The target is a type II toxin-antitoxin system mRNA interferase toxin of the RelE/StbE family, from Candidatus Taylorbacteria.

Target sequence: MIQKKAAKQQAIFSRNPFHPSLNSEEIAPKERAIWTFRVDRKYRIAFRFVDGRTVLLLTVGPHDWIYKLFR

Starting binder: MFKEELKELAKEVKKIYDETKEEARKNGFSDKEFAEAFYKNSKKPREKFKELEKKYPEEAEDYSWLRTENYSPKQVLKAFIVLINLFQ

Predicted starting complex, target first:
């Protein structure tokens, strides 16, 4: 179930956003400072860091769709 | 103050990042070589964050993802890009 996988990955993210299982990466264009992390093989969550403890979740969706959305 | 010292660290990291980008341009670095060069160049900023943690242990907890002792070069690069972005 995708909701359980998202919750699992969010828990890992809250401990360390750079945990290898998340494959967190900044996407182009770099000036927007938008990042994604992996939910599963197909889906990523797009987000922005707001401060040291806080992120703003932007959207969830298929990997390729997210990269095209912020191009 | 912690935030002011962290902002100064972010500026230092930004300078190192820009210098590493120029090094990468001149030498034709791969992504792996870039991360390794930045890792080498960012040793002092990594040590400075440890010092900030000792001085401001409660405030530094909000930035626990800057505890880079067991990070790979790629993880250090990602963490420091976030630091730059937060204070740009």
């Amino acid at each position: 179930m995708i909701q359980k996988k998202a919750a699992k990955q969010q828990a890992i993210f809250s401990r360390n956003p750079f945990h290898p299982s998340l494959n967190s990466e900044e996407i182009a264009p770099k000036e927007r400072a938008i990042w994604t992390f992996r939910v599963d093989r197909k889906y990523r969550i797009a987000f922005r860091f707001v401060d040291g403890r806080t992120v703003l979740l932007l959207t969830v969706g298929p990997h390729d769709w997210i990269y095209k959305l912020f191009r | 103050m912690f935030k002011e010292e962290l902002k100064e660290l972010a500026k230092e990291v930004k300078k190192i990042y820009d210098e590493t980008k120029e090094e990468a341009r001149k030498n034709g670095f791969s992504d792996k070589e870039f991360a390794e060069a930045f890792y080498k160049n960012s040793k002092k900023p990594r040590e400075k964050f440890k010092e900030l943690e000792k001085k401001y242990p409660e405030e530094a907890e909000d930035y626990s993802w800057l505890r880079t002792e067991n990070y790979s070069p790629k993880q250090v690069l990602k963490a420091f890009i976030v630091l730059i972005n937060l204070f740009q």

Every structure and outcome here is a computed prediction, untested by experiment.

The binder's Y63 rests against the target's G52. Is the Y63L variant predicted to bind worse?

Yes, worse, so the starting design remains the incumbent. The variant has no reliable modelled pose. Glycine leaves its backbone exposed, and a flat ring may cover it better than a branched leucine.

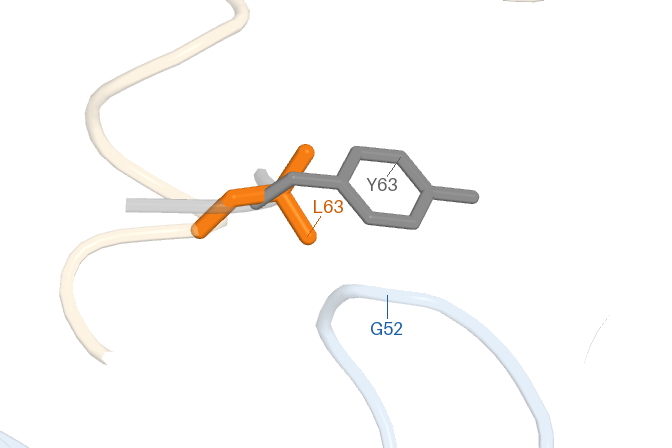
Y63L beside target G52, with the old side chain gray, the new one orange and target residues blue. In every panel, a dashed line is a polar contact in that particular model; the text follows the consensus of the predictions, so the two can differ.

The binder's V82, in helix 4, packs against the target's F18, W35 and F49. Would V82A be a predicted step backward?

No, a large step forward, and it becomes the incumbent. Alanine keeps the same partners, while binder N85 gains a hydrogen bond to target W35. The smaller side chain probably lets the helix settle closer to these rings.

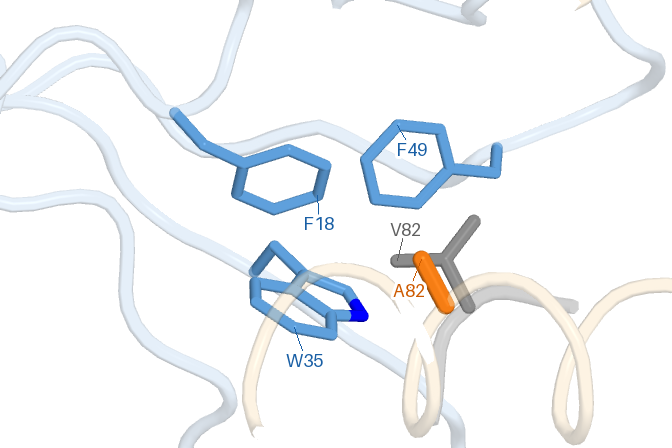
V82A with target F18, W35 and F49.

The binder's L86 lies on the target's F49, V50 and D51. How does L86I change predicted binding?

It boosts binding and is carried forward. Isoleucine touches the same residues; binder Y63 now reaches target D51, and binder A82 leaves target F18 and W35. The different branching may seat the helix better, though the contacts give no clear reason.

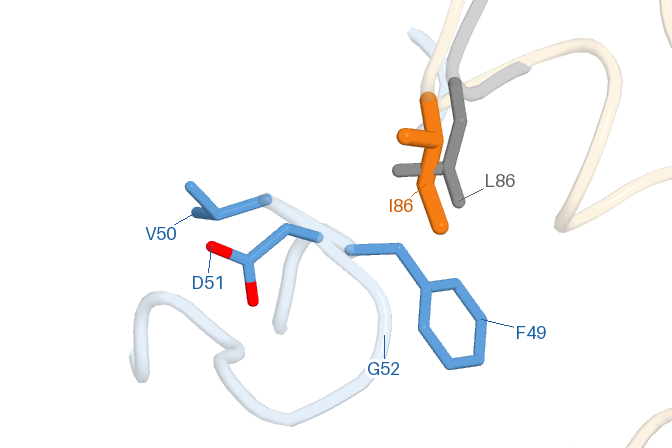
L86I with target F49, V50, D51 and G52.

The binder's D62 forms a salt bridge with target R53, its T68 has no steady partner, and its I81 packs on target W35. What happens to predicted binding with D62N, T68D and I81R?

It improves, and all three join the incumbent. N62 hydrogen-bonds to R53, while D68 stays free of the target. R81 keeps W35 and adds a salt bridge to target E26, despite the like charge of target K30 nearby. That bridge is a plausible contributor, but this round cannot apportion credit.

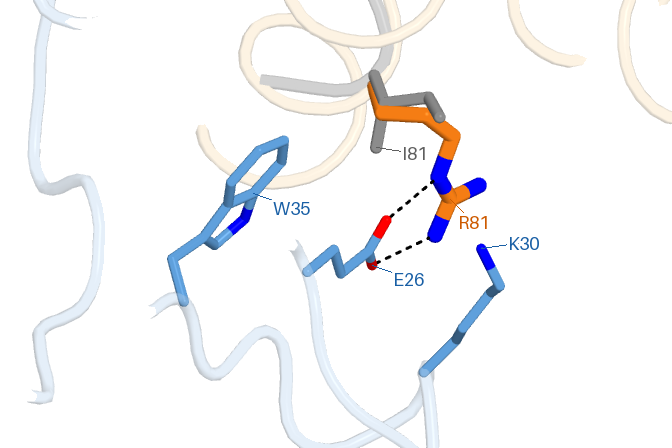
I81R with target E26, K30 and W35.

The binder's R81 now pairs with target E26 and leans on W35. Is the R81P variant expected to bind worse?

Yes, far worse, and it is discarded. Proline makes no lasting target contact, and binder Q75 loses its hydrogen bond to target F18. Besides removing the charge, proline probably distorts helix 4, since it cannot donate a backbone hydrogen bond.

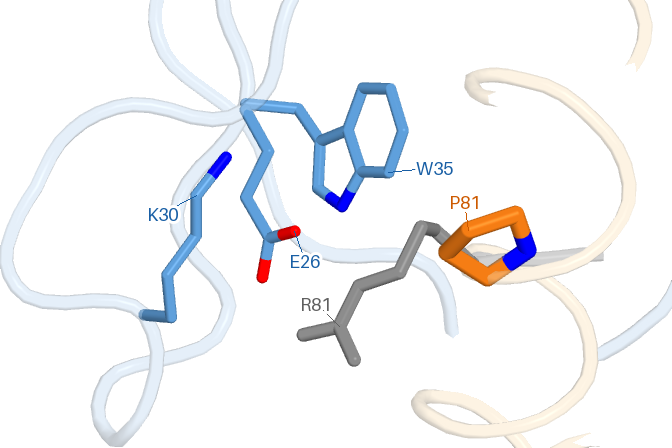
R81P with target E26, K30 and W35.

The binder's Y63 covers target D51 and G52, its R81 pairs with target E26, and its N85 hydrogen-bonds to E26 too. Would Y63R, R81Y and N85D together be a predicted step backward?

Yes, binding worsens sharply, and the incumbent stays. No dependable pose emerges. Losing the ring at 63 may hurt, as may removing a positive charge and adding a negative one beside E26, but the effects cannot be separated.

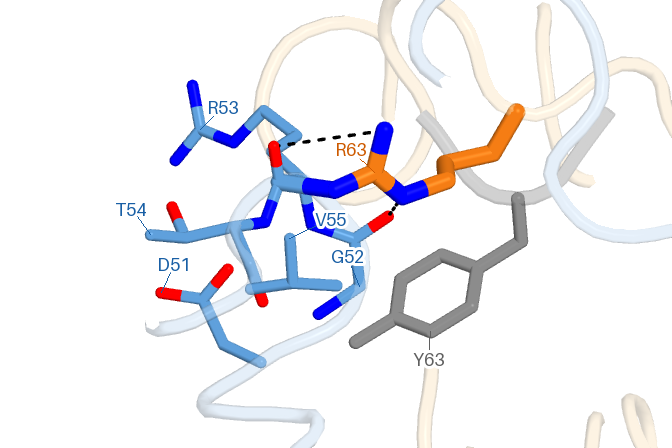
Y63R with target D51, G52, R53, T54 and V55.

The binder's Q75 hydrogen-bonds to the backbone of target F18. How does Q75N change predicted binding?

It leaves binding about as is, and is not adopted. The shorter asparagine only grazes F18, and binder Y71 loses its hydrogen bond to target N16. Apparently the interface can spare these bonds here.

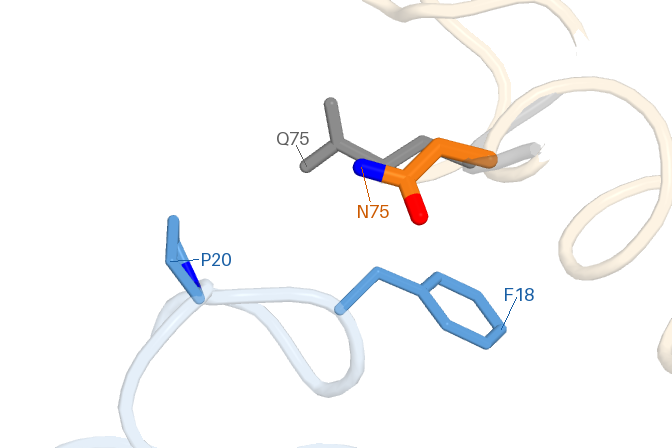
Q75N with target F18 and P20.

The binder's R67 has no steady partner, its R81 touches target E26 and W35, and its A82 touches target F49. What happens to predicted binding with R67F, R81Q and A82V?

It gets much weaker, with no trustworthy pose, so the incumbent holds. Valine reverses the favorable replacement of round 2, and glutamine cannot form a salt bridge. Either could matter, and R67F cannot be cleared.

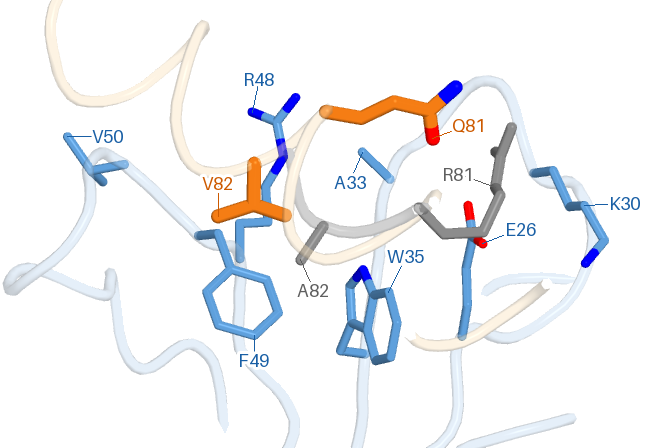
A82V and R81Q laid onto the incumbent's pose, with target E26, K30, A33, W35, R48, F49 and V50.

Back at the binder's Q75, which bonds to target F18's backbone, is the Q75W variant predicted to bind worse?

Yes, worse, and it is dropped. Tryptophan merely brushes target N16 and F18, and binder A79 loses its packing on F18. Since asparagine is tolerated, the ring's bulk is a likelier cause than the missing hydrogen bond.

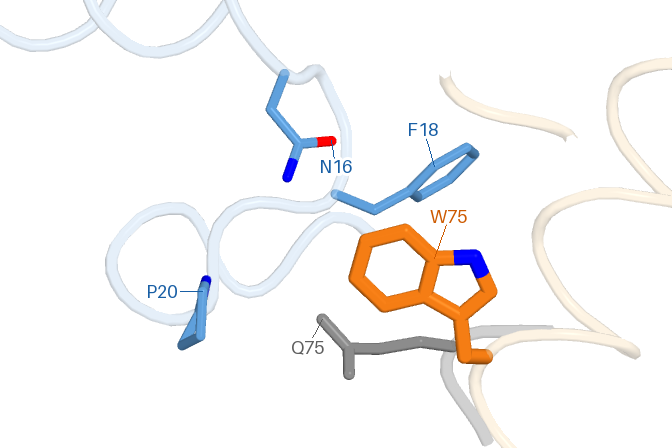
Q75W with target N16, F18 and P20.

The binder's Y63 and W65 both hydrogen-bond to target G52's backbone, W65 also covers target P17 and F18, and binder A79 touches F18. Would Y63D, W65F and A79H be a predicted step backward?

Yes, a long one, and none is kept. The variant cannot be placed with confidence. Phenylalanine lacks tryptophan's hydrogen-bond donor, aspartate brings negative charge near target D51, and histidine may crowd F18. Any of these might be responsible.

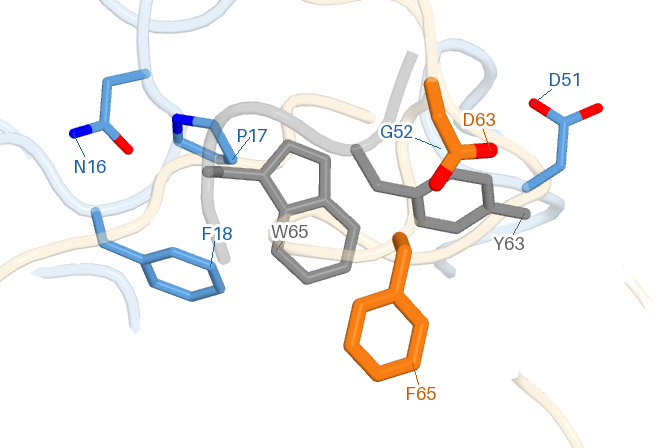
W65F and Y63D laid onto the incumbent's pose, with target N16, P17, F18, D51 and G52.

The binder's R81 and N85 both engage target E26, and its I86 lies on target F49, V50 and D51. How do R81E, N85I and I86K change predicted binding?

They erode it severely, leaving no credible pose, and the incumbent stands. Glutamate would be expected to repel E26, isoleucine cannot hydrogen-bond to it, and lysine puts charge on a largely nonpolar patch. Their separate costs are unknown.

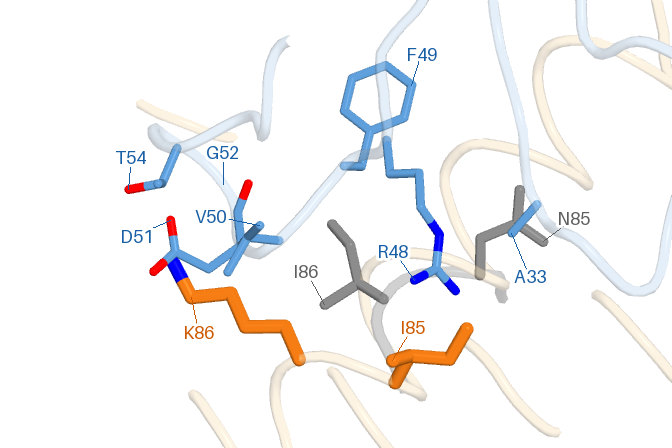
I86K and N85I laid onto the incumbent's pose, with target A33, R48, F49, V50, D51, G52 and T54.

The binder's K78 packs against target F18, S24 and W35 and hydrogen-bonds to S24's backbone. What happens to predicted binding with K78F?

It gets weaker, so lysine stays. Phenylalanine retains F18 and W35 but loses S24. Lysine seems to do two jobs, its carbon chain lying against the rings while its amine reaches the backbone, and phenylalanine can do only the first.

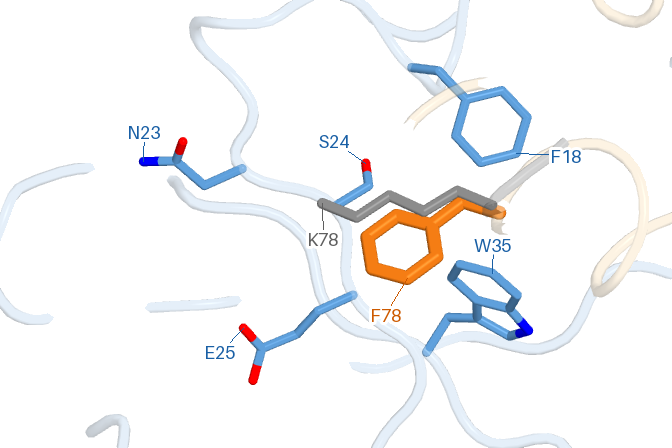
K78F with target F18, N23, S24, E25 and W35.

The binder's E61 has no steady partner, while its Q75 and A79 both meet target F18. Is a variant with E61Q, Q75M and A79S expected to bind worse?

No, about equally, and the incumbent is retained. Q61 stays free, M75 trades the hydrogen bond for packing on target P20, and S79 still touches F18. Serine is probably small enough to fit where alanine does.

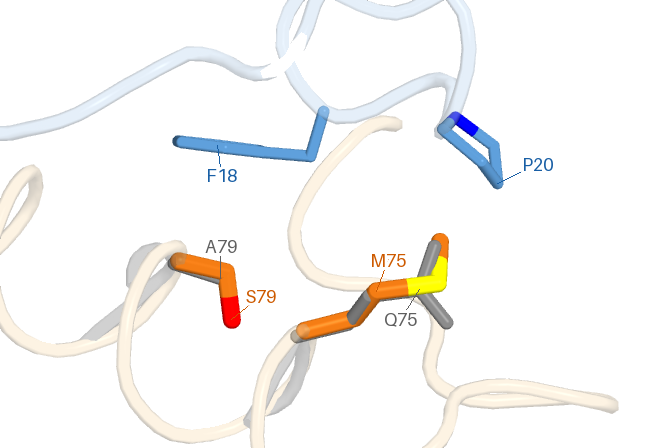
Q75M and A79S with target F18 and P20.

The binder's E61 is unengaged, its A79 touches target F18, and its N85 meets target E26 and A33. Would E61Y, A79E and N85D be a predicted step backward?

Yes, binding worsens, and the set is rejected. Y61 gains contact with target R53, and E79 still touches F18. D85 hydrogen-bonds to target W35 but sits near the like charge of E26, while binder N62 and Y71 lose their hydrogen bonds. Repulsion may outweigh the new contacts, though no replacement is isolated.

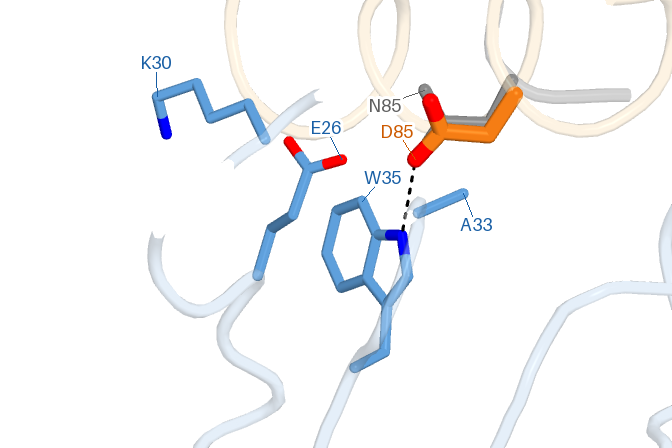
N85D with target E26, K30, A33 and W35.

The binder's N62 packs against and hydrogen-bonds to target R53. How does N62D change predicted binding?

It leaves binding roughly as is, so asparagine stays. Aspartate restores the original salt bridge without evident benefit. This suggests that the gain in round 4 owes more to I81R, T68D or both.

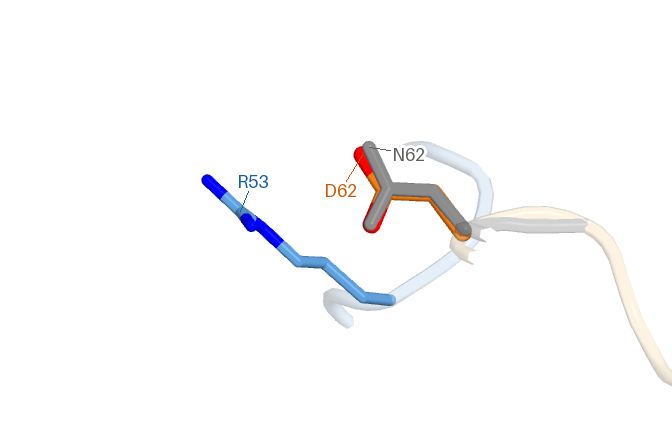
N62D with target R53.

The binder's K78 bonds to target S24, its R81 pairs with target E26, and its A82 touches target F49. What happens to predicted binding with K78L, R81L and A82N?

It gets far weaker, with no convincing pose, and all three are abandoned. Leucines can make neither polar link, and asparagine adds bulk where alanine outperforms valine. The losses may compound one another.

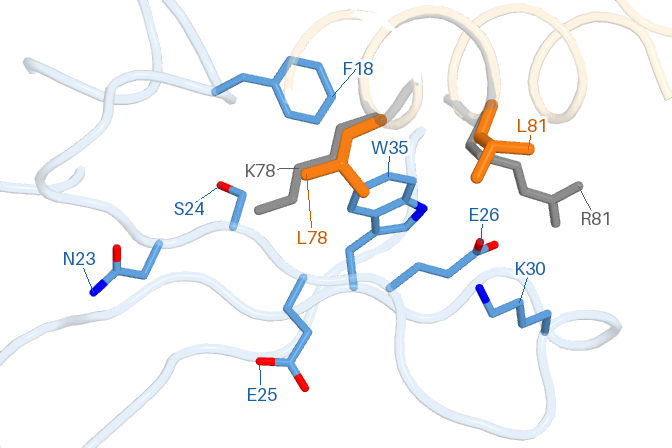
K78L and R81L with target F18, N23, S24, E25, E26, K30 and W35.

The binder's Q75 and A79 meet target F18, and its I86 covers target F49, V50 and D51. Is a variant with Q75N, A79T and I86N predicted to bind worse?

Yes, far worse, so the incumbent remains. N75 loses contact and T79 keeps F18. N86 keeps F49 and hydrogen-bonds to the backbone of target D51 and G52, but gives up packing on V50 and D51. Binder N62 leaves target R53, and new polar links appear elsewhere. As Q75N alone is about neutral, suspicion falls on a polar residue at 86 or a branched one at 79.

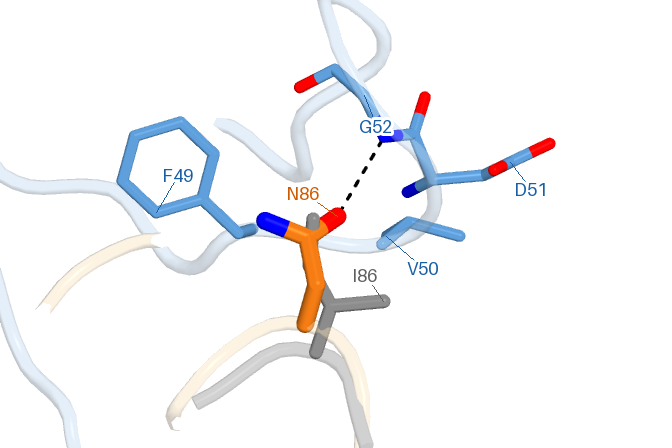
I86N with target F49, V50, D51 and G52.

The binder's E61, in helix 3, makes no lasting target contact. Would E61S be a predicted step backward?

No, more like standing still, and it is not taken up. Serine just skims target R53, so this position probably lies too near the rim to matter much.

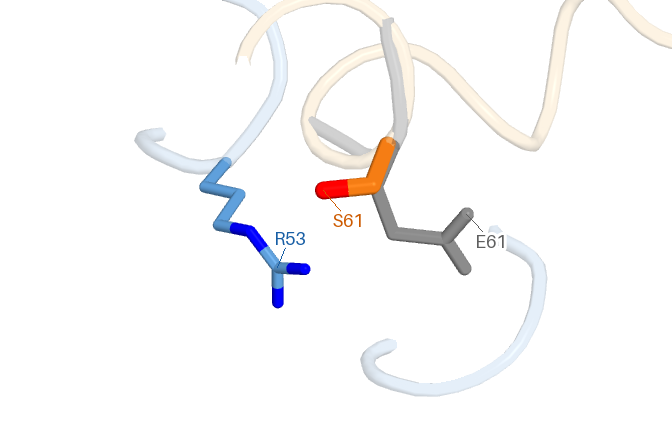
E61S with target R53.

The binder's Y71, in a loop, hydrogen-bonds to target N16. How does Y71F change predicted binding?

It erodes binding, so tyrosine stays. Without the hydroxyl, the ring has no steady contact, and binder Q75 loses its bond to target F18. The hydroxyl may steady this edge, but both bonds also vanish in round 7 at no clear cost, so their loss is not a full explanation.

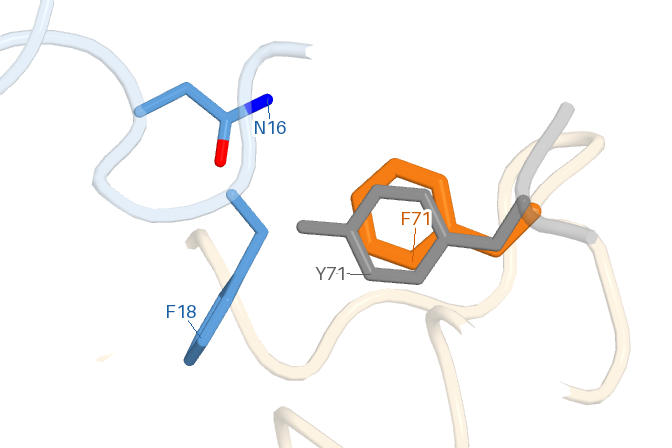
Y71F with target N16 and F18.

Which design comes out best overall?

It is the incumbent from round 4, carrying D62N, T68D, I81R, V82A and L86I. It is predicted to bind far better than the start, with a confidently modelled interface.

Final binder: MFKEELKELAKEVKKIYDETKEEARKNGFSDKEFAEAFYKNSKKPREKFKELEKKYPEEAENYSWLRDENYSPKQVLKAFRALINIFQ

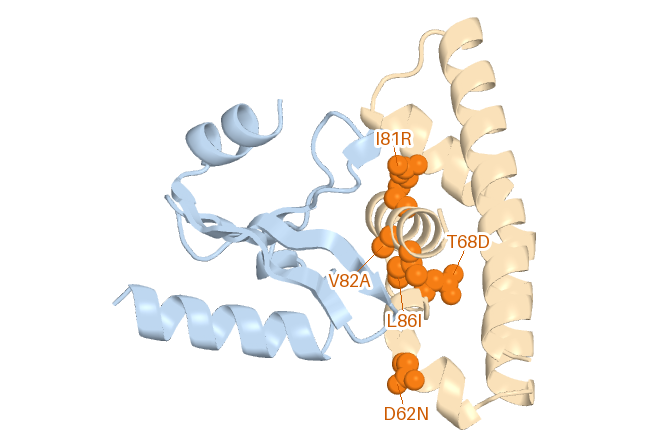
The final complex, with the target pale blue, the binder pale orange and side chains that differ from the start as orange spheres.

What does this target want from a binder?

The predictions favor a helix lying close against the target's F18, W35 and F49, with a small alanine at binder position 82 and nonpolar isoleucine at 86. They favor lysine at 78 to reach target S24's backbone and, on evidence from combined replacements, a small residue at 79, with arginine at 81 and neutral asparagine at 85 facing target E26. Beyond that helix they favor Y63 over target G52 and Y71 beside target N16. Binder W65 also lies on G52, though it is never varied alone.

Binder positions 61, 62 and 75 tolerate modest changes. The predictions argue against proline at 81, tryptophan at 75, extra bulk at 82 and phenylalanine at 71 or 78, and more tentatively against negative charge near target E26 or a polar residue at binder position 86.